The binder covered a patch of an N-acetylmuramoyl-L-alanine amidase from Desulfitobacterium, where short helical stretches bearing a tryptophan lie beside loops rich in small and polar residues.

Target sequence: MPKNMPKIEWVGTPNHRAGRNGRKPLAIVDHITAGSYPGCLSWMQNPASQASTHYLVLRDGRILQLVKDEDTAWHAGAVNKPSWSLYDGSNPNAYTLGIEHEGTDGELTGAQYQSTLWLHKQLMARYPVITVDDQRIIGHYRIDSVNRPNCPGPKFPWAQLFKDLKGENDMLDNLVIYADGDTGAALILSQKLGCPMVHKGSADKYQAAKKHWVGVQGTNDAGNIYYAGANRAETARKALE

Starting binder, a 66-residue minibinder: MISEEKIKKLARFLNTVFHPGELAKNPLVLKILKEGKKISREELRRMIEREKNPRIREFLLKFFFK

Here is the predicted structure of the unmutated complex.
């Protein structure tokens, strides 16, 4: 299994507040830098700028961290005609995580997309209240629709991001799927593969890289293997091979 | 001539309107933030009027001279 995961590089900034005044992150706010590295980083590290973010994802896929997750970054700006239901009237910086993306119109490179997808999953794992939800993963425009109507930009891949976050949160390496009466063969196969098993009626609740269909007719392909015989004994024999 | 308090306020207002990448290498913005206390109002007006970026120029004129 490939282990080519992004690494987070700590770069830091003086532009932060220790702690979150008793708050915890409730949402991720995605931003666009509207300019290239290293300048966009330098601005957020300049103590005179009074601006920062928790993470900056570069076009080459590097992930730079400026502020610790438990600390407050200065990324949410002003609140103007918000469309964000979790805004409670207090400073959103205290209860959000900021991710800046190097770019101009929201379009992400392939490397950049894979890194921000991975990063969102890490933050959601650390803060489980941040689910795949359009009030928990938002663009800056949801906080300030007047001054930031295009942040993180019109080409930001919202649909793909939500699809991949929803799918990959549930992705298994293997899944055994059984028909009525084939539970015994399915159990043996699931133990052999070291994976869960589910009845075929619940299979749509799960995603897996490889699905093993016990007692179901079908044609094998890269993601689906079918073990079906004329009777339960033949199905079991196929599952044990 | 330009108070330290007004310079800090400038930074906050700039961040509301402009993205980090828009401000990052603008020499005038950086100079005002670093050395604004040493710039007379007349010198500041001349510097802003020569600024090539029209959005930054208009913002700074409005902030300092309106």
């Amino acid at each position: 299994m490939p282990k080519n995961m992004p690494k987070i590089e700590w770069v830091g900034t003086p532009n932060h507040r220790a702690g979150r005044n008793g708050r915890k992150p409730l949402a991720i706010v995605d931003h666009i830098t509207a300019g290239s590295y290293p300048g966009c980083l330098s601005w957020m590290q300049n103590p005179a700028s009074q601006a920062s973010t928790h993470y900056l994802v570069l076009r080459d896929g590097r992930i730079l961290q400026l502020v610790k997750d438990e600390d407050t970054a200065w990324h949410a700006g002003a609140v103007n005609k918000p469309s964000w239901s979790l805004y409670d009237g207090s400073n959103p910086n205290a209860y959000t995580l900021g991710i800046e993306h190097e770019g101009t119109d929201g379009e992400l490179t392939g490397a950049q997309y894979q890194s921000t997808l991975w990063l969102h999953k890490q933050l959601m794992a650390r803060y489980p209240v941040i689910t795949v939800d359009d009030q928990r993963i938002i663009g800056h425009y949801r906080i300030d629709s007047v001054n930031r109507p295009n942040c993180p930009g019109p080409k930001f891949p919202w649909a793909q991001l939500f699809k991949d976050l929803k799918g990959e949160n549930d992705m298994l390496d293997n899944l055994v799927i059984y028909a009525d009466g084939d539970t015994g063969a399915a159990l043996i196969l699931s133990q052999k593969l070291g994976c869960p098993m589910v009845h075929k009626g619940s299979a749509d609740k799960y995603q897996a890289a490889k699905k093993h269909w016990v007692g179901v007719q079908g044609t094998n392909d890269a993601g689906n293997i079918y073990y079906a015989g004329a009777n339960r004994a033949e199905t079991a024999r196929k599952a044990l091979e | 001539m330009i108070s330290e308090e007004k310079i800090k306020k400038l930074a906050r207002f700039l961040n509301t309107v402009f993205h980090p990448g828009e401000l990052a290498k603008n020499p005038l913005v950086l100079k005002i933030l670093k050395e604004g206390k040493k710039i007379s109002r007349e010198e500041l007006r001349r510097m802003i009027e020569r600024e090539k970026n029209p959005r930054i120029r208009e913002f700074l004129l409005k902030f300092f001279f309106k």

All structures were predicted, and each mutation's effect came from comparing modelled interfaces, not from measurement.

The binder's first helix ran along target Ser49, Gln50, Asn147 and Arg148. A short loop then led into its second helix, beside target Thr33 and Ala34, and the second and third helices gathered around target Trp43. Each variant was made from the best design so far, called the parent sequence.

The first variant was R12Y+T16R+F18Q+L33V. In the binder, Arg12 grazed target Gln50, Thr16 lay against Asn147, and Leu33 rested on Trp43 and Ala48; the backbones of Thr16 and Phe18 hydrogen-bonded to Arg148. The combination was predicted to be highly detrimental to binding, and no reliable complex emerged. An arginine placed near target Arg148 may have been repelled, but no single mutation could be blamed.

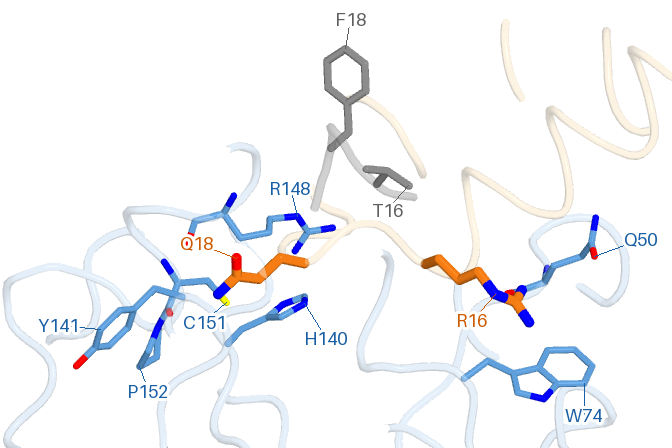
T16R and F18Q laid onto the parent's pose near target Gln50, Trp74 and Arg148, with old side chains gray, new ones orange and target residues blue. Only one of the repeated predictions is pictured each time, with dashes for its possible hydrogen bonds; the text goes by what most predictions agree on, which may be fewer bonds.

H19T altered the binder's loop histidine, which hydrogen-bonded to target Arg148 and the Ile32 backbone and touched Thr33, Ala34 and Cys151. The parent sequence was predicted to remain by far the better binder. The variant could not be placed with confidence, perhaps because threonine, branched close to the backbone, crowded the loop without replacing the histidine's bonds.

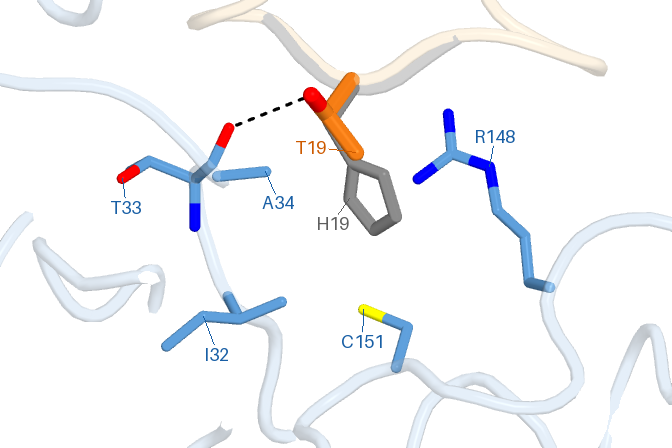
H19T beside target Ile32, Thr33, Ala34, Arg148 and Cys151.

In K8H+R12L+N15H+K25I, the best-connected residue replaced was binder Asn15, hydrogen-bonded to target Trp43, Ser49 and Arg148. Lys8 and Arg12 met Gln50, while Lys25 had no lasting contact. In silico, this looked like a severe downgrade, with no dependable binding mode. A histidine ring might not fit where the small amide did, although the other mutations could have contributed.

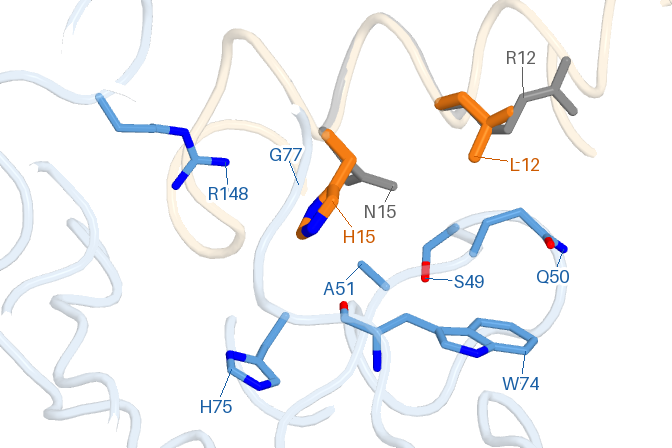
N15H and R12L near target Ser49, Gln50, Trp74 and Arg148.

L30V shortened a leucine in the binder's third helix that leaned on target Trp43. The mutation was predicted to harm binding. Val30 no longer held contact with the target, and binder Pro20 lost touch with Met44. Leucine's extra length was probably needed to reach the indole ring.

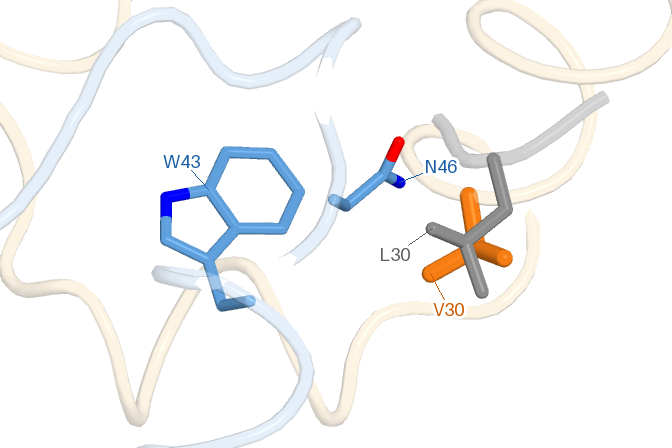
L30V beside target Trp43 and Asn46.

F13K+T16I+L28V+L61F changed binder Thr16, next to target Asn147 and Arg148, along with Phe13, Leu28 and Leu61, none of which steadily touched the target. The parent was expected to bind far better, and the variant found no trustworthy placement. Exchanging an aromatic ring for a charge at position 13 may have disturbed the binder's own packing, but this was not tested alone.

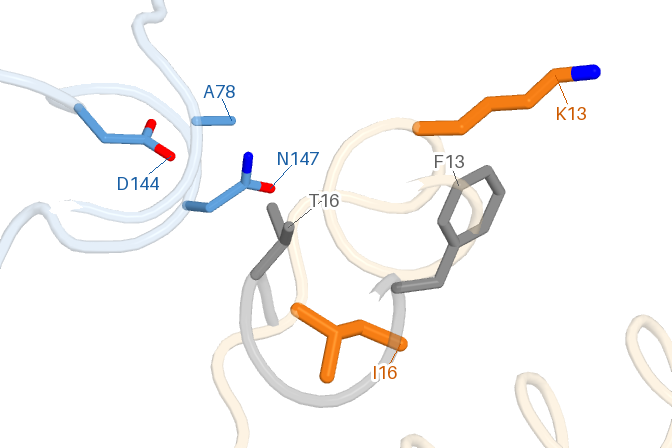
T16I and F13K laid onto the parent's pose, with target Ala78, Asp144 and Asn147.

F13A trimmed the same binder phenylalanine, which lacked a steady target partner, to a methyl group. The calculation pointed to an upgrade in binding, and this variant became the parent sequence. Ala13 also stayed clear of the target, so direct contacts did not explain the gain. Alanine favors helices and may have helped the first helix settle.

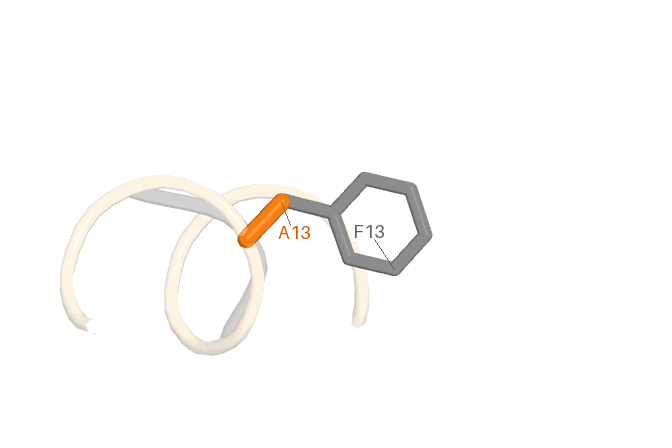
F13A, with no target residue close enough to be drawn.

S40T added a methyl group to a binder loop serine away from the interface. It was predicted to be neutral for binding and was not kept. Thr40 retained the hydroxyl and likewise engaged nothing on the target.

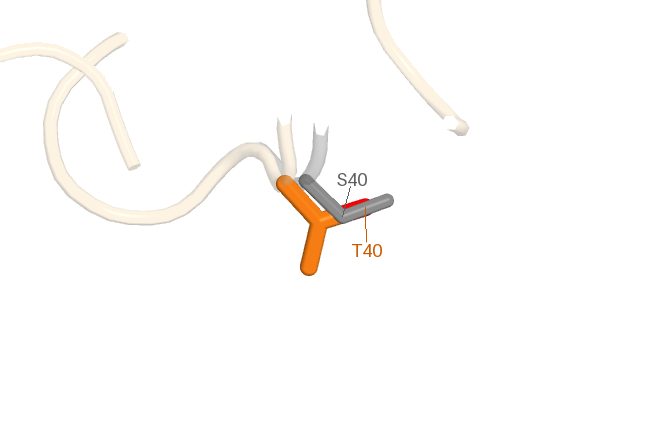
S40T, with no target residue nearby.

H19F returned to the binder histidine lodged among target Ile32, Thr33, Ala34, Arg148 and Cys151. The parent was modelled as much the stronger binder, and no convincing complex formed. Phenylalanine is slightly larger and lacks the ring nitrogens, so it presumably brought bulk to a polar pocket without any compensating hydrogen bonds.

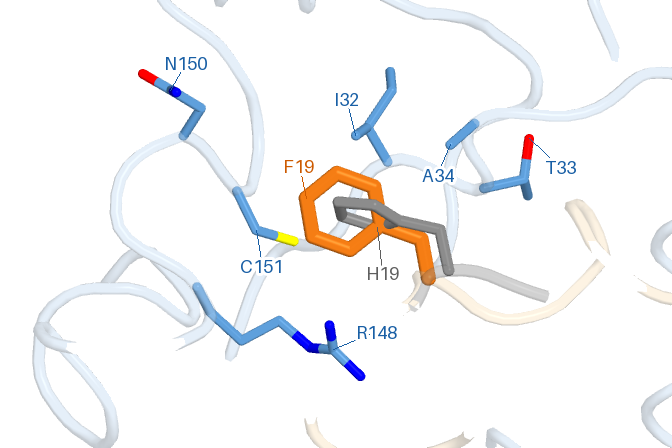
H19F among target Ile32, Thr33, Ala34, Arg148, Asn150 and Cys151.

K8H+A11N+F18V+L33Y spanned the interface. Binder Lys8 now only brushed target Gln50, Ala11 sat against Ser49 and Gln50, Phe18 bonded to Arg148 through its backbone, and Leu33 covered Trp43 and Ala48. Computationally, this was a large step down, leaving the binding mode uncertain. Larger side chains at positions 11 and 33 may have held the surfaces apart.

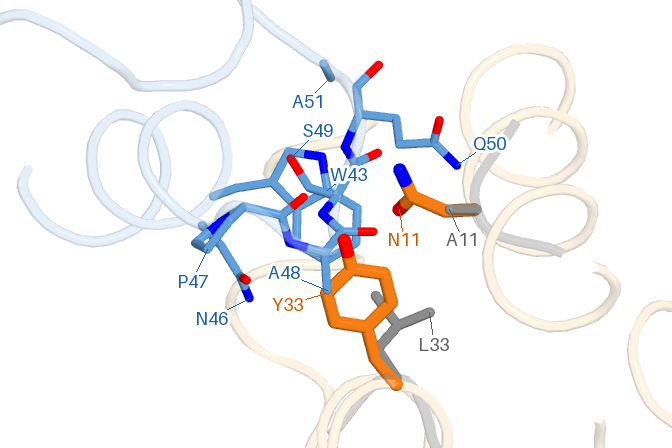
A11N and L33Y laid onto the parent's pose near target Trp43, Ala48, Ser49 and Gln50.

K6R replaced a lysine in the binder's first helix that had no regular target contact. No real effect on binding was predicted, and the parent was retained. Arg6 preserved the positive charge and also stayed out of the interface.

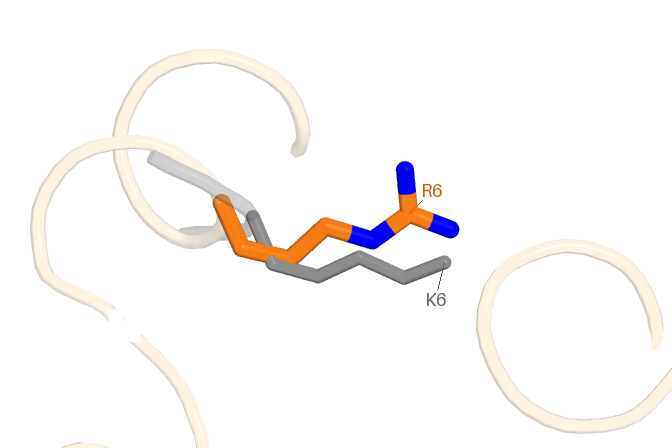
K6R, with no target residue within drawing range.

F18Y+H19G+P20N+G21K rewrote the entry to the binder's second helix. Phe18 and His19 engaged target Arg148, Pro20 nestled against Thr33, Trp43 and Met44, and Gly21 bonded backbone to backbone with Thr33. The parent was predicted to bind far better, with the variant's position unresolved. Losing the rigid proline and compact glycine plausibly spoiled the close approach to Thr33, although the mutations were not separated.

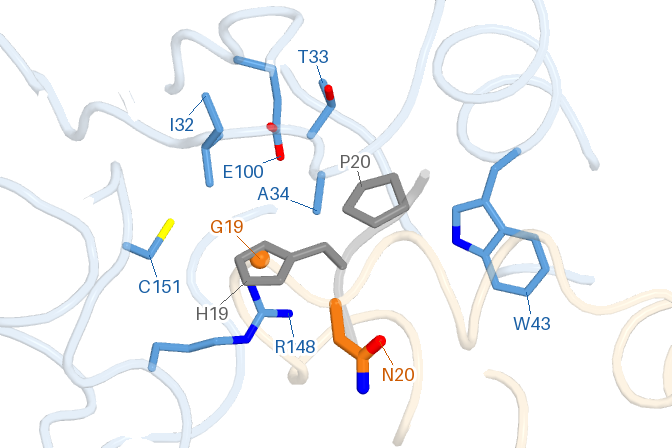
H19G and P20N laid onto the parent's pose near target Thr33, Trp43, Glu100 and Arg148.

K8S+N15D+G21N+A24Y replaced binder Lys8 near target Gln50, the hydrogen-bonding Asn15, Gly21 against Thr33, and Ala24 against Gly39. In the model, this amounted to a steep downgrade with no credible docking. Aspartate lacks asparagine's side-chain hydrogen-bond donor, and the larger residues at 21 and 24 may have clashed; any of these could have been responsible.

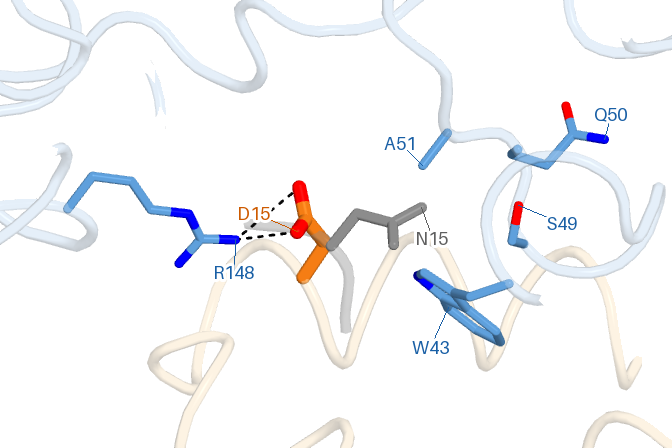
N15D among target Trp43, Ser49, Gln50, Ala51 and Arg148.

F18S+P20V+G21Y+V29L altered binder Phe18 by target Arg148, the Pro20 and Gly21 pair by Thr33, and Val29 on Trp43. It was predicted to damage binding severely, and again no arrangement was reliable. Every variant that enlarged Gly21 had fared this way, suggesting little room there, though each carried other mutations.

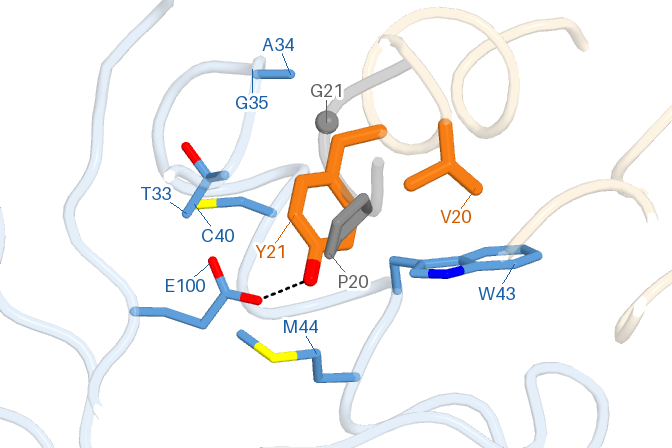
G21Y and P20V near target Thr33, Ala34, Cys40, Trp43 and Met44.

T16S+K25Q+R55K+L61F removed a methyl group from binder Thr16, beside target Asn147 and Arg148, and changed three positions outside the interface. The parent was expected to remain the better binder. Ser16 only skimmed Ala78, Asp144, Asn147 and Arg148, and binder His19 slipped off Thr33, although Arg12 gained a hydrogen bond to Gln50. Looser packing at position 16 was a plausible, unproven cause.

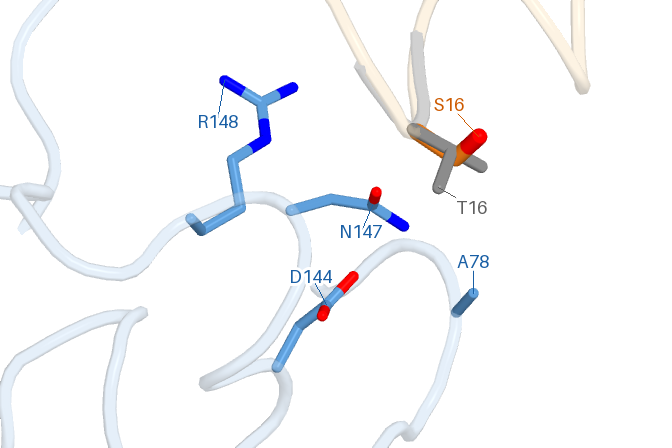
T16S near target Ala78, Asp144, Asn147 and Arg148.

R55K was then examined alone, at a site in the binder's fifth helix with no steady target contact. Predicted binding was essentially unchanged, and the mutation was not adopted. Lys55 also touched nothing on the target, so the preceding loss probably came from the other mutations.

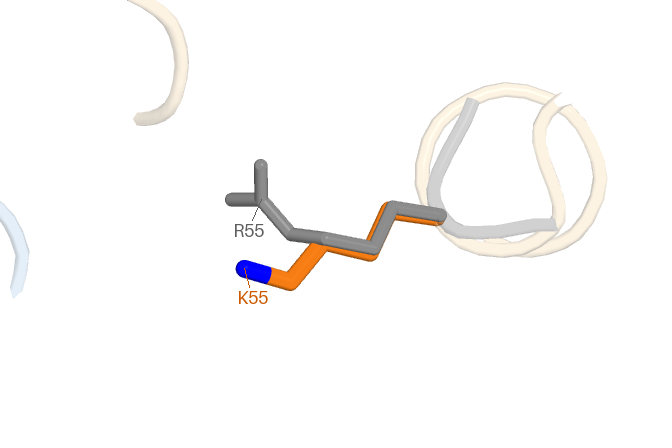
R55K, with no target residue near enough to appear.

T16I+H19G+N26S+L28V changed binder Thr16 at target Asn147 and Arg148, His19 in its pocket by Ile32 and Cys151, and the noncontacting Asn26 and Leu28. This variant was predicted to outperform the parent and took its place. Ile16 kept the backbone bond to Arg148 and packed against Ala78 as well as Asn147. Gly19 made only glancing contact, but binder Pro20 now reached Cys40 and Glu100, and Glu22 formed a backbone hydrogen bond with Ala34.

Glycine may have let the second helix settle closer, which threonine and phenylalanine could not allow, while isoleucine added nonpolar contact. No mutation could be credited alone. T16I, L28V and H19G had all appeared in poorly rated variants, which showed how a combination can obscure a usable change.

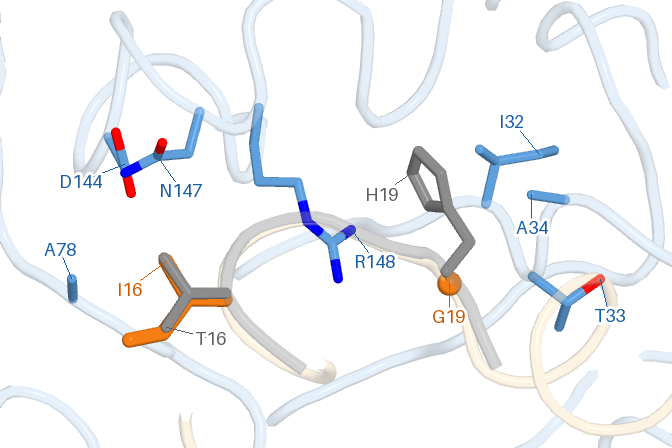
H19G and T16I with target Thr33, Ala34, Ala78, Asn147 and Arg148.

R12M replaced binder Arg12, which in the new parent hydrogen-bonded to target Gln50. The computed result was a draw, so arginine stayed. Met12 lay against Gln50, and this packing apparently made up for the lost bond.

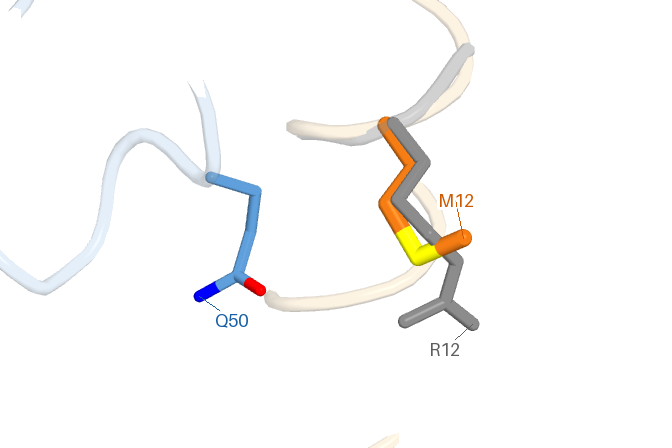
R12M beside target Gln50.

The best design overall was therefore F13A+T16I+H19G+N26S+L28V. It was predicted to bind far better than the starting sequence, with a confidently modelled interface.

Final sequence: MISEEKIKKLARALNIVFGPGELAKSPVVLKILKEGKKISREELRRMIEREKNPRIREFLLKFFFK

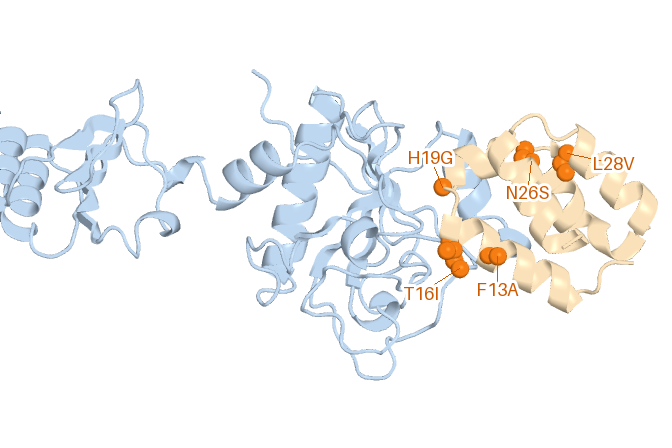
The final complex, with the target pale blue, the binder pale orange and side chains that differ from the start as orange spheres.

For this target, the predictions favored a nonpolar cradle for Trp43, built from binder Pro20, Leu23, Val29, Leu30 and Leu33, with leucine preferred to valine at 30. The best design kept Asn15 bonded to target Trp43, Ser49 and Arg148, and backbone bonds from positions 16 and 18 to Arg148. It paired isoleucine at 16 with glycine at 19, and retained small residues at 11, 21 and 24, where the binder came close to target Ser49, Thr33 and Gly39. Alanine was favored over phenylalanine at 13, while position 12 accepted either arginine or methionine against Gln50.

The predictions argued against threonine or phenylalanine at 19 and, less directly, against replacing Asn15 or Pro20 or enlarging Gly21. Conservative exchanges away from the interface, at 6, 40 and 55, offered no predicted benefit.